Single substitutions in a minibinder against archaeal ribosomal protein eL18

Target, large ribosomal subunit protein eL18: MKRIRKTDPSLVILIEDLKRESRDGGTAIWRDIARRLEKPKRNWAEVNISRLERYADDGDTIIVPGKVLGAGNLSKKLTVAAYRFSESAREMIEKAGGRNLTIEELVEENPSGSGVRIMR

Starting binder, 64 residues: DKEFEEKALKEAEEAIEYAKKKGLKDFYDYAVRLYKAMKKAKSARAFKYFYRFLKFLIKMLKQQ

This is the structural model for those sequences.
């Protein structure tokens, strides 16, 4: 597999910090997210609101290693972390009473990754 | 500590200005995001967490 060079400082710094958090805490989830983000962006997760509505449980904390898109309707109250959100996705999550976080913000609140579900 | 946080926020402001002068848009955008995250931090621990990212960004800026 060919390694694609990452030049965006936000991505480089995030990937390195996730690896550090995994080493320091002995947790696999942050390393898993880091490895997914190291892949080319075309291979990243793209998760629509409809998929969150279908598969997430009310009150869940979800991490998407990629982008959350605004197709669908959301009734569930979720904490969602992602690298990027479309504007409509961000609004729908907030309208349902949930929270939009960056991945960095989720790691800060929950370093162990306990209870965090990955969606792809 | 207020004194530490004030100095750290000044570092962020300097990084923003430097990235702007050099036309480094991705660095500028991220420095602004980190500055805002540090200003909004509700605890010293959260502030220091985002400050670590800023220090990394500044180190990368010096290499440009």
């Amino acid at each position: 597999m060919k390694r694609i060079r990452k030049t965006d400082p936000s991505l480089v710094i995030l990937i390195e910090d996730l690896k550090r958090e995994s080493r320091d805490g002995g947790t696999a989830i942050w390393r898993d997210i880091a490895r997914r983000l190291e892949k080319p962006k075309r291979n990243w997760a793209e998760v629509n609101i409809s998929r969150l509505e279908r598969y997430a449980d009310d009150g869940d904390t979800i991490i998407v290693p990629g982008k959350v898109l605004g197709a669908g309707n959301l009734s569930k109250k979720l904490t969602v972390a992602a690298y990027r959100f479309s504007e409509s996705a961000r609004e729908m999550i907030e309208k349902a009473g949930g929270r939009n976080l960056t991945i960095e913000e989720l790691v800060e609140e929950n370093p162990s990754g306990s209870g965090v579900r990955i969606m792809r | 500590d207020k004194e530490f946080e004030e100095k750290a926020l000044k570092e962020a402001e300097e990084a923003i200005e430097y990235a702007k002068k050099k036309g480094l848009k991705d660095f500028y955008d991220y420095a602004v995001r980190l500055y805002k995250a540090m200003k909004k931090a509700k605890s010293a621990r959260a502030f220091k967490y985002f400050y670590r990212f800023l220090k990394f960004l500044i180190k990368m800026l010096k290499q440009q």

The site joins two helical stretches of the target. One presents a nonpolar patch at P9, V12 and I13, followed by the charged E16, D17, R20 and E21. The other presents V107 among the acidic E104, E105 and E108. The binder meets this surface with helices 2 and 3. All structures here are modeled, so every effect on binding is a prediction and not a measurement. Each design makes one substitution in the working design, the best so far, and is compared with it.

1. Y30->L, in binder helix 2, is predicted to bind much more weakly. The tyrosine lies against target P9, S10 and I13 and hydrogen bonds to E104, linking both halves of the site. Leucine reaches only P9 and S10, and binder F50 and L57 also lose some packing. The shorter side chain, lacking a hydroxyl, seems unable to span the site.

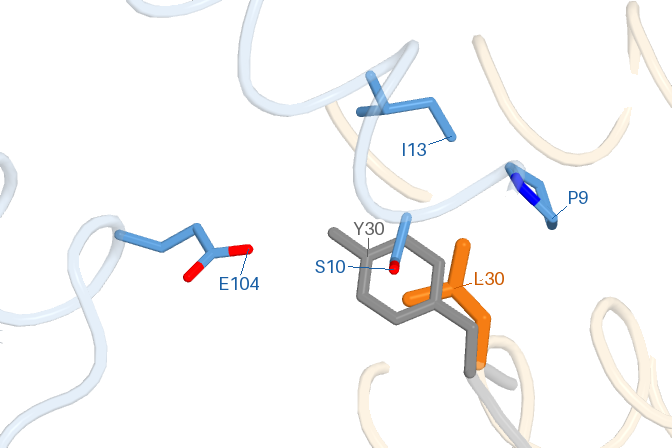
Y30->L beside target P9, S10, I13 and E104, with the old side chain in gray, the new one in orange and target residues in blue. Here and below, any dashes link polar atoms that lie close in one sampled model; the description keeps to bonds found in a majority of the models.

2. F27->K, also in helix 2, comes out far behind in the prediction. Both side chains touch target P9, but binder L57 loses target I13 and binder M60 loses target V12. The ring may help seat the neighboring nonpolar residues in a way that a flexible, charged lysine cannot.

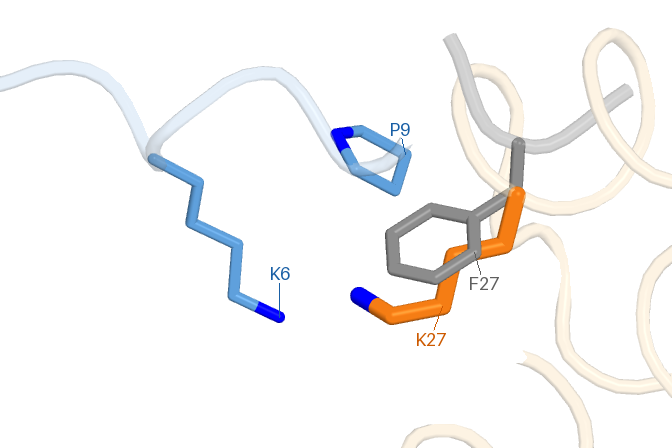
F27->K with target K6 and P9.

3. With R52->P in helix 3, the binder is predicted to bind much worse. Arginine forms salt bridges with target D17 and E21 and rests against R20 despite their like charge. Proline makes no lasting contact, and binder Y49 loses its packing against target E104. Besides removing the charge pairs, proline may distort the helix.

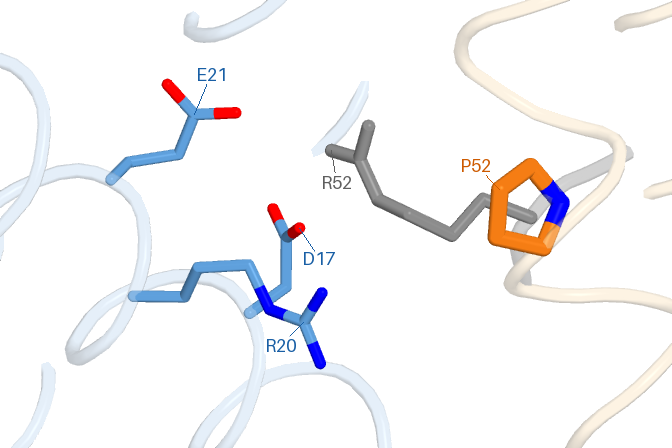
R52->P with target D17, R20 and E21.

4. Y30->K is predicted to bind far more weakly. The variant cannot be placed on the target with confidence, so its contacts are unknown. Lysine could in principle pair with target E104, but it probably cannot replace the ring's broad contact with P9, S10 and I13.

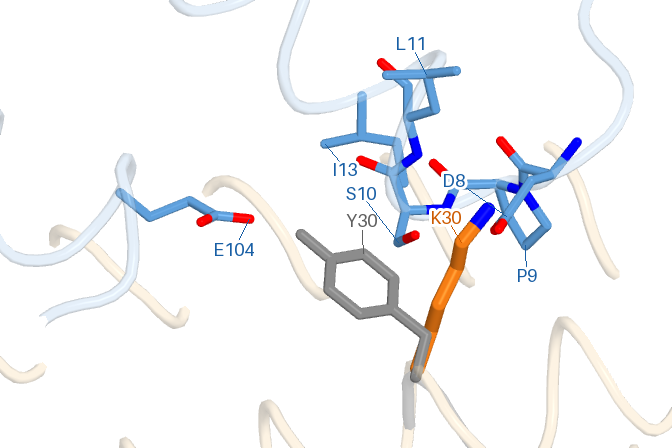
Y30->K laid onto the working design's pose, with target D8, P9, S10, L11, I13 and E104.

5. The prediction puts F27->M far behind. Methionine still meets target P9, yet binder Y30 loses its hydrogen bond to target E104 and binder F50 leaves target E105. Nonpolar character alone appears insufficient here, and the shape of the ring may matter.

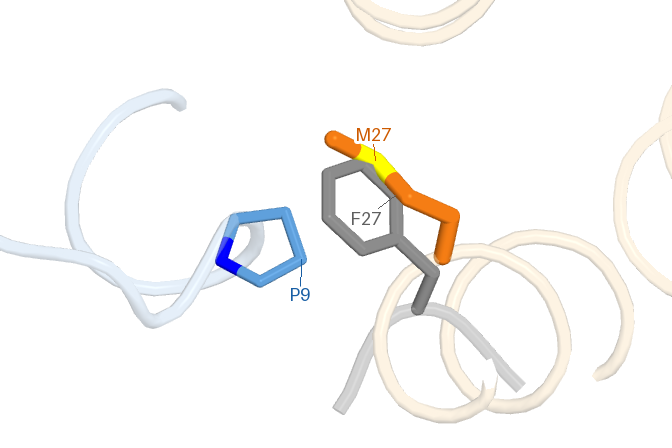
F27->M with target P9.

6. R52->E is predicted to bind about as well as the working design. The salt bridges to target D17 and E21 vanish, and glutamate finds no stable partner. Binder Y49 gains packing against target D17 while losing V107 and its hydrogen bond to the E104 backbone, and binder F50 gains contact with target E104. These shifts may offset the loss. The starting sequence remains the working design.

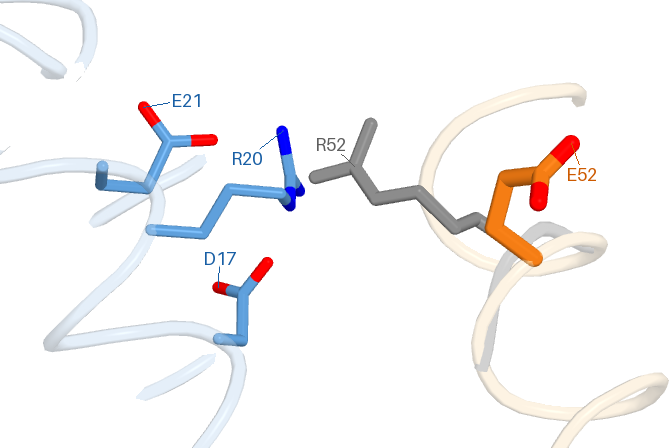
R52->E with target D17, R20 and E21.

7. Y49->H, in helix 3, is predicted to bind better. Histidine keeps the hydrogen bond to the backbone of target E104 and the packing against V107 and E108. It gives up tyrosine's hydrogen bond to D17 and its packing against E104, which binder F50 now touches. The smaller ring may let helix 3 settle more closely on the acidic stretch. H49 is carried forward in the working design.

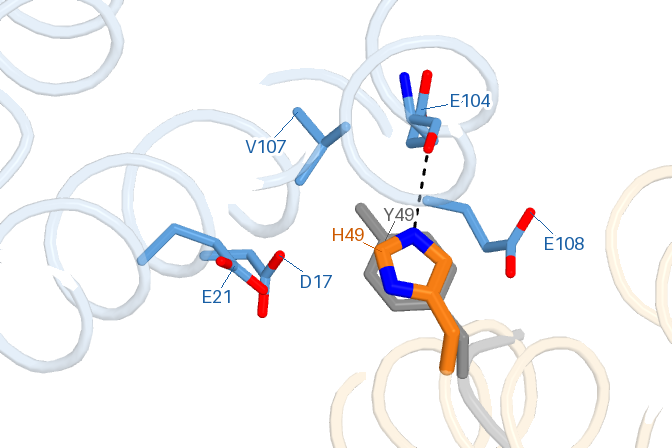
Y49->H with target D17, E21, E104, V107 and E108.

8. F50->H, at the next position, comes out far behind in the prediction. In the working design, phenylalanine lies across target E104, E105 and E108, whereas histidine holds none of them. Binder Y30 also loses its hydrogen bond, and binder A46 its contact with target E108. A large nonpolar ring probably suits the aliphatic portions of these glutamates better than a small polar one.

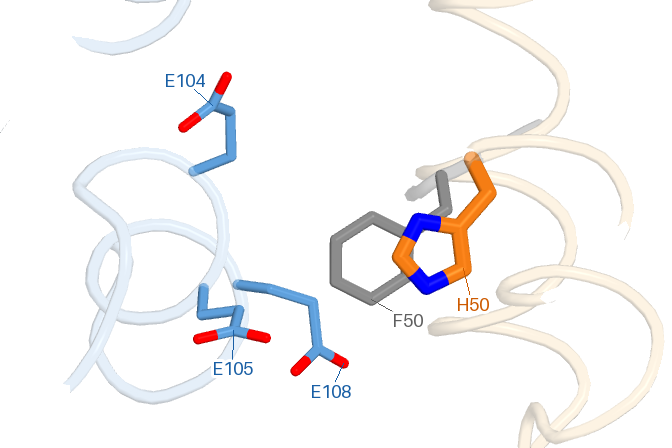
F50->H with target E104, E105 and E108.

9. R52->E, now alongside H49, is predicted to bind much worse. Glutamate again forfeits the salt bridges to target D17 and E21, but this time nothing is gained elsewhere. The contrast with design 6 suggests that binder Y49, which reaches target D17, cushions the charge reversal and that H49 does not. A substitution tolerated in one background can be costly in another.

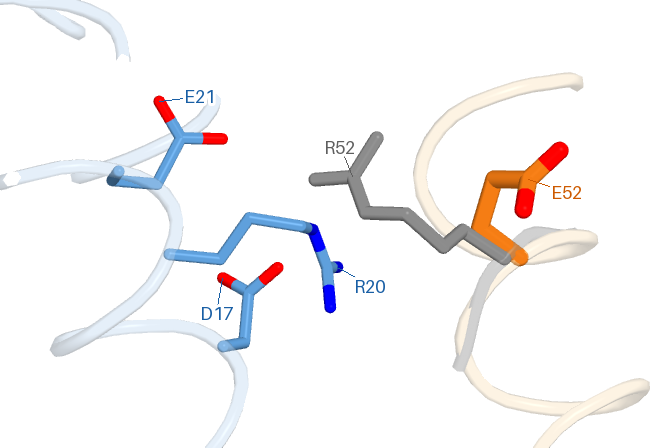
R52->E with target D17, R20 and E21.

10. Y30->N is predicted to bind far more weakly. No reliable placement of this variant emerges, so no new contacts can be assigned. Asparagine can form hydrogen bonds, but it is probably too short to cover target P9 and I13 while reaching E104.

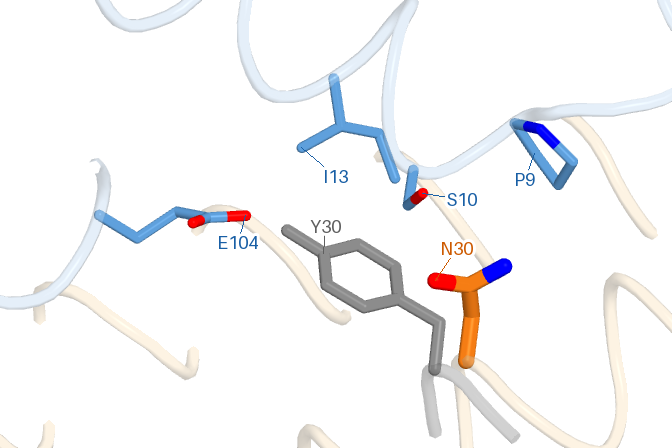
Y30->N with target P9, S10, I13 and E104.

11. F27->G falls far behind in the prediction. Where phenylalanine rests on target P9, glycine only grazes it. Removing the side chain likely leaves a gap, and glycine may also loosen helix 2.

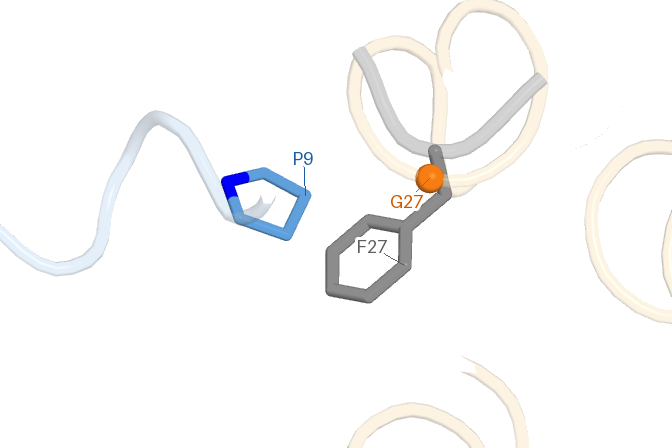
F27->G with target P9.

12. With F56->R in helix 3, the binder is predicted to bind more tightly. Phenylalanine lies against target I13 and E16. Arginine preserves the I13 contact and forms a salt bridge with E16. Its aliphatic stem and charged tip appear well matched to this border between nonpolar and acidic surface. R56 joins H49 in the working design.

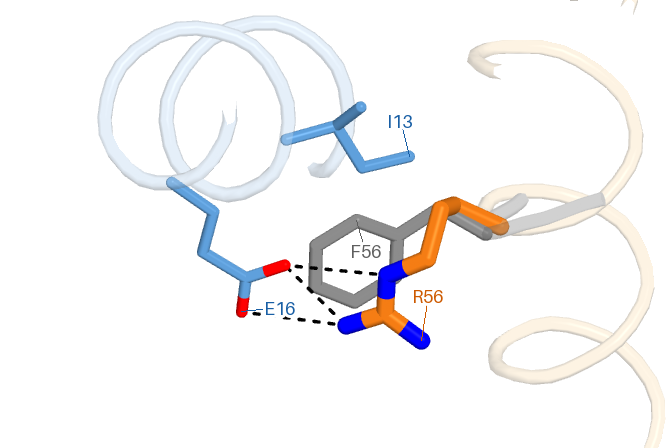
F56->R with target I13 and E16.

13. K40->N, in helix 2, leaves predicted binding essentially unchanged. Lysine forms a salt bridge with target E105 in the working design, while asparagine has no persistent contact. This charge pair therefore seems to contribute little. The working design retains K40.

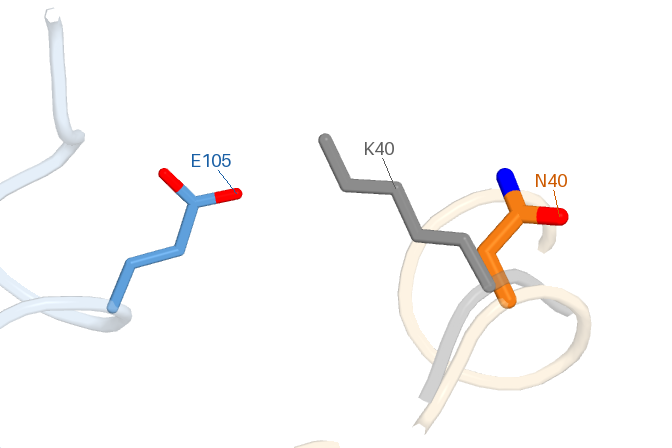
K40->N with target E105.

14. F50->L is predicted to bind much worse. Leucine does not maintain the ring's contacts with target E104, E105 and E108. Binder Y30 loses its hydrogen bond to target E104, and binder R33 loses both a salt bridge to that residue and packing against target T102. Together with design 8, this suggests that the bulk of F50 supports the polar contacts around it.

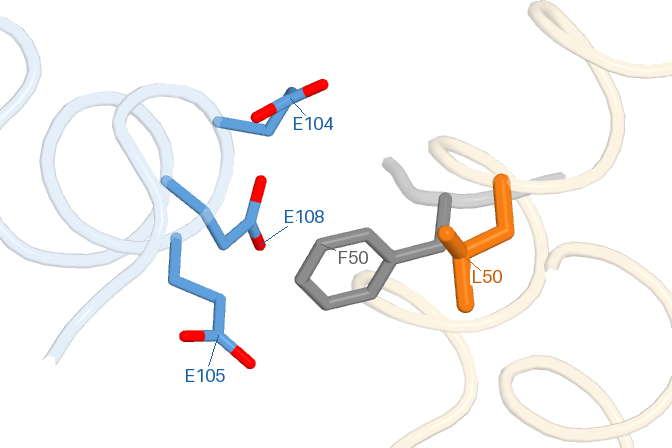
F50->L with target E104, E105 and E108.

15. The prediction places R52->F far behind. Phenylalanine only brushes target D17 and cannot replace the salt bridges to D17 and E21. Binder R33, H49 and F50 also lose packing against target T102, V107 and E108, respectively. Size without charge appears to be a poor match for this patch.

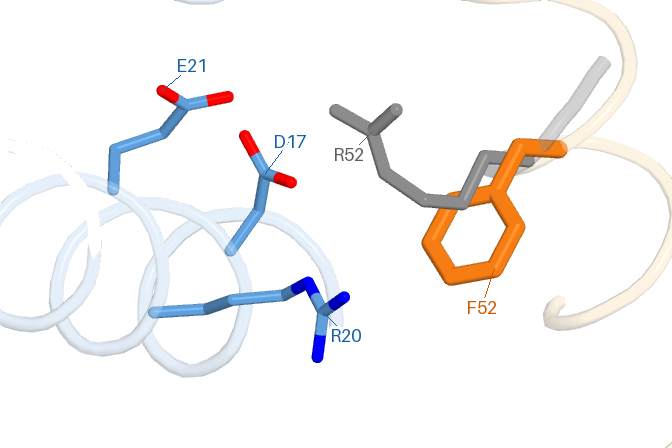
R52->F with target D17, R20 and E21.

16. Y30->K, now with H49 and R56 present, is predicted to bind far more weakly. As in design 4, the variant's position on the target is uncertain, so contacts cannot explain the result. The helix 3 substitutions apparently do not make the tyrosine's packing and hydrogen bond dispensable.

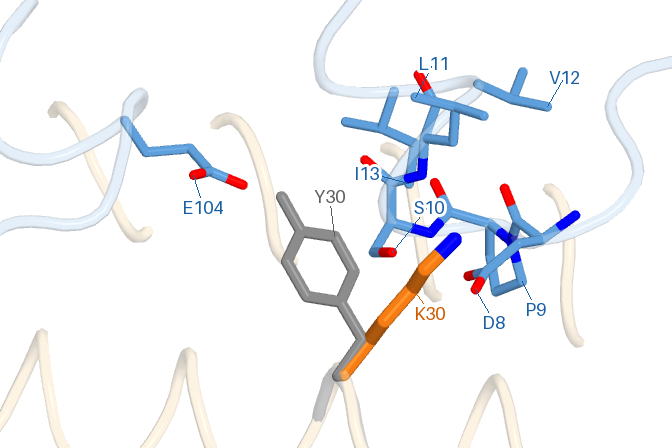
Y30->K laid onto the working design's pose, with target D8, P9, S10, L11, V12, I13 and E104.

The best overall is design 12, which carries Y49->H and F56->R. It is predicted to bind better than the starting binder, and its interface is modeled with confidence.

Final binder: DKEFEEKALKEAEEAIEYAKKKGLKDFYDYAVRLYKAMKKAKSARAFKHFYRFLKRLIKMLKQQ

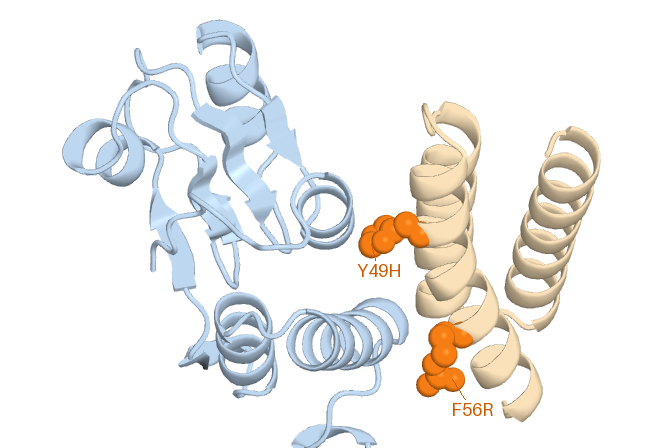
The final complex, with the target in pale blue, the binder in pale orange and the side chains from Y49->H and F56->R as orange spheres.

Against this target, the predictions favor aromatic packing flanked by positive charge. Binder position 30 favors tyrosine, which covers target P9, S10 and I13 and bonds to E104. Positions 27 and 50 favor phenylalanine, against target P9 and the glutamates E104, E105 and E108, respectively. Binder F53, L57 and M60 add packing around target I13, although none is varied here. Histidine is preferred to tyrosine at binder position 49. Arginine is favored at 56, facing target E16, and at 52, facing target D17 and E21, whereas the salt bridge from binder K40 appears optional. The predictions argue against smaller or more flexible replacements for the rings at 27, 30 and 50, even nonpolar ones, against proline at 52, and against an acidic or aromatic residue at 52 once H49 is present.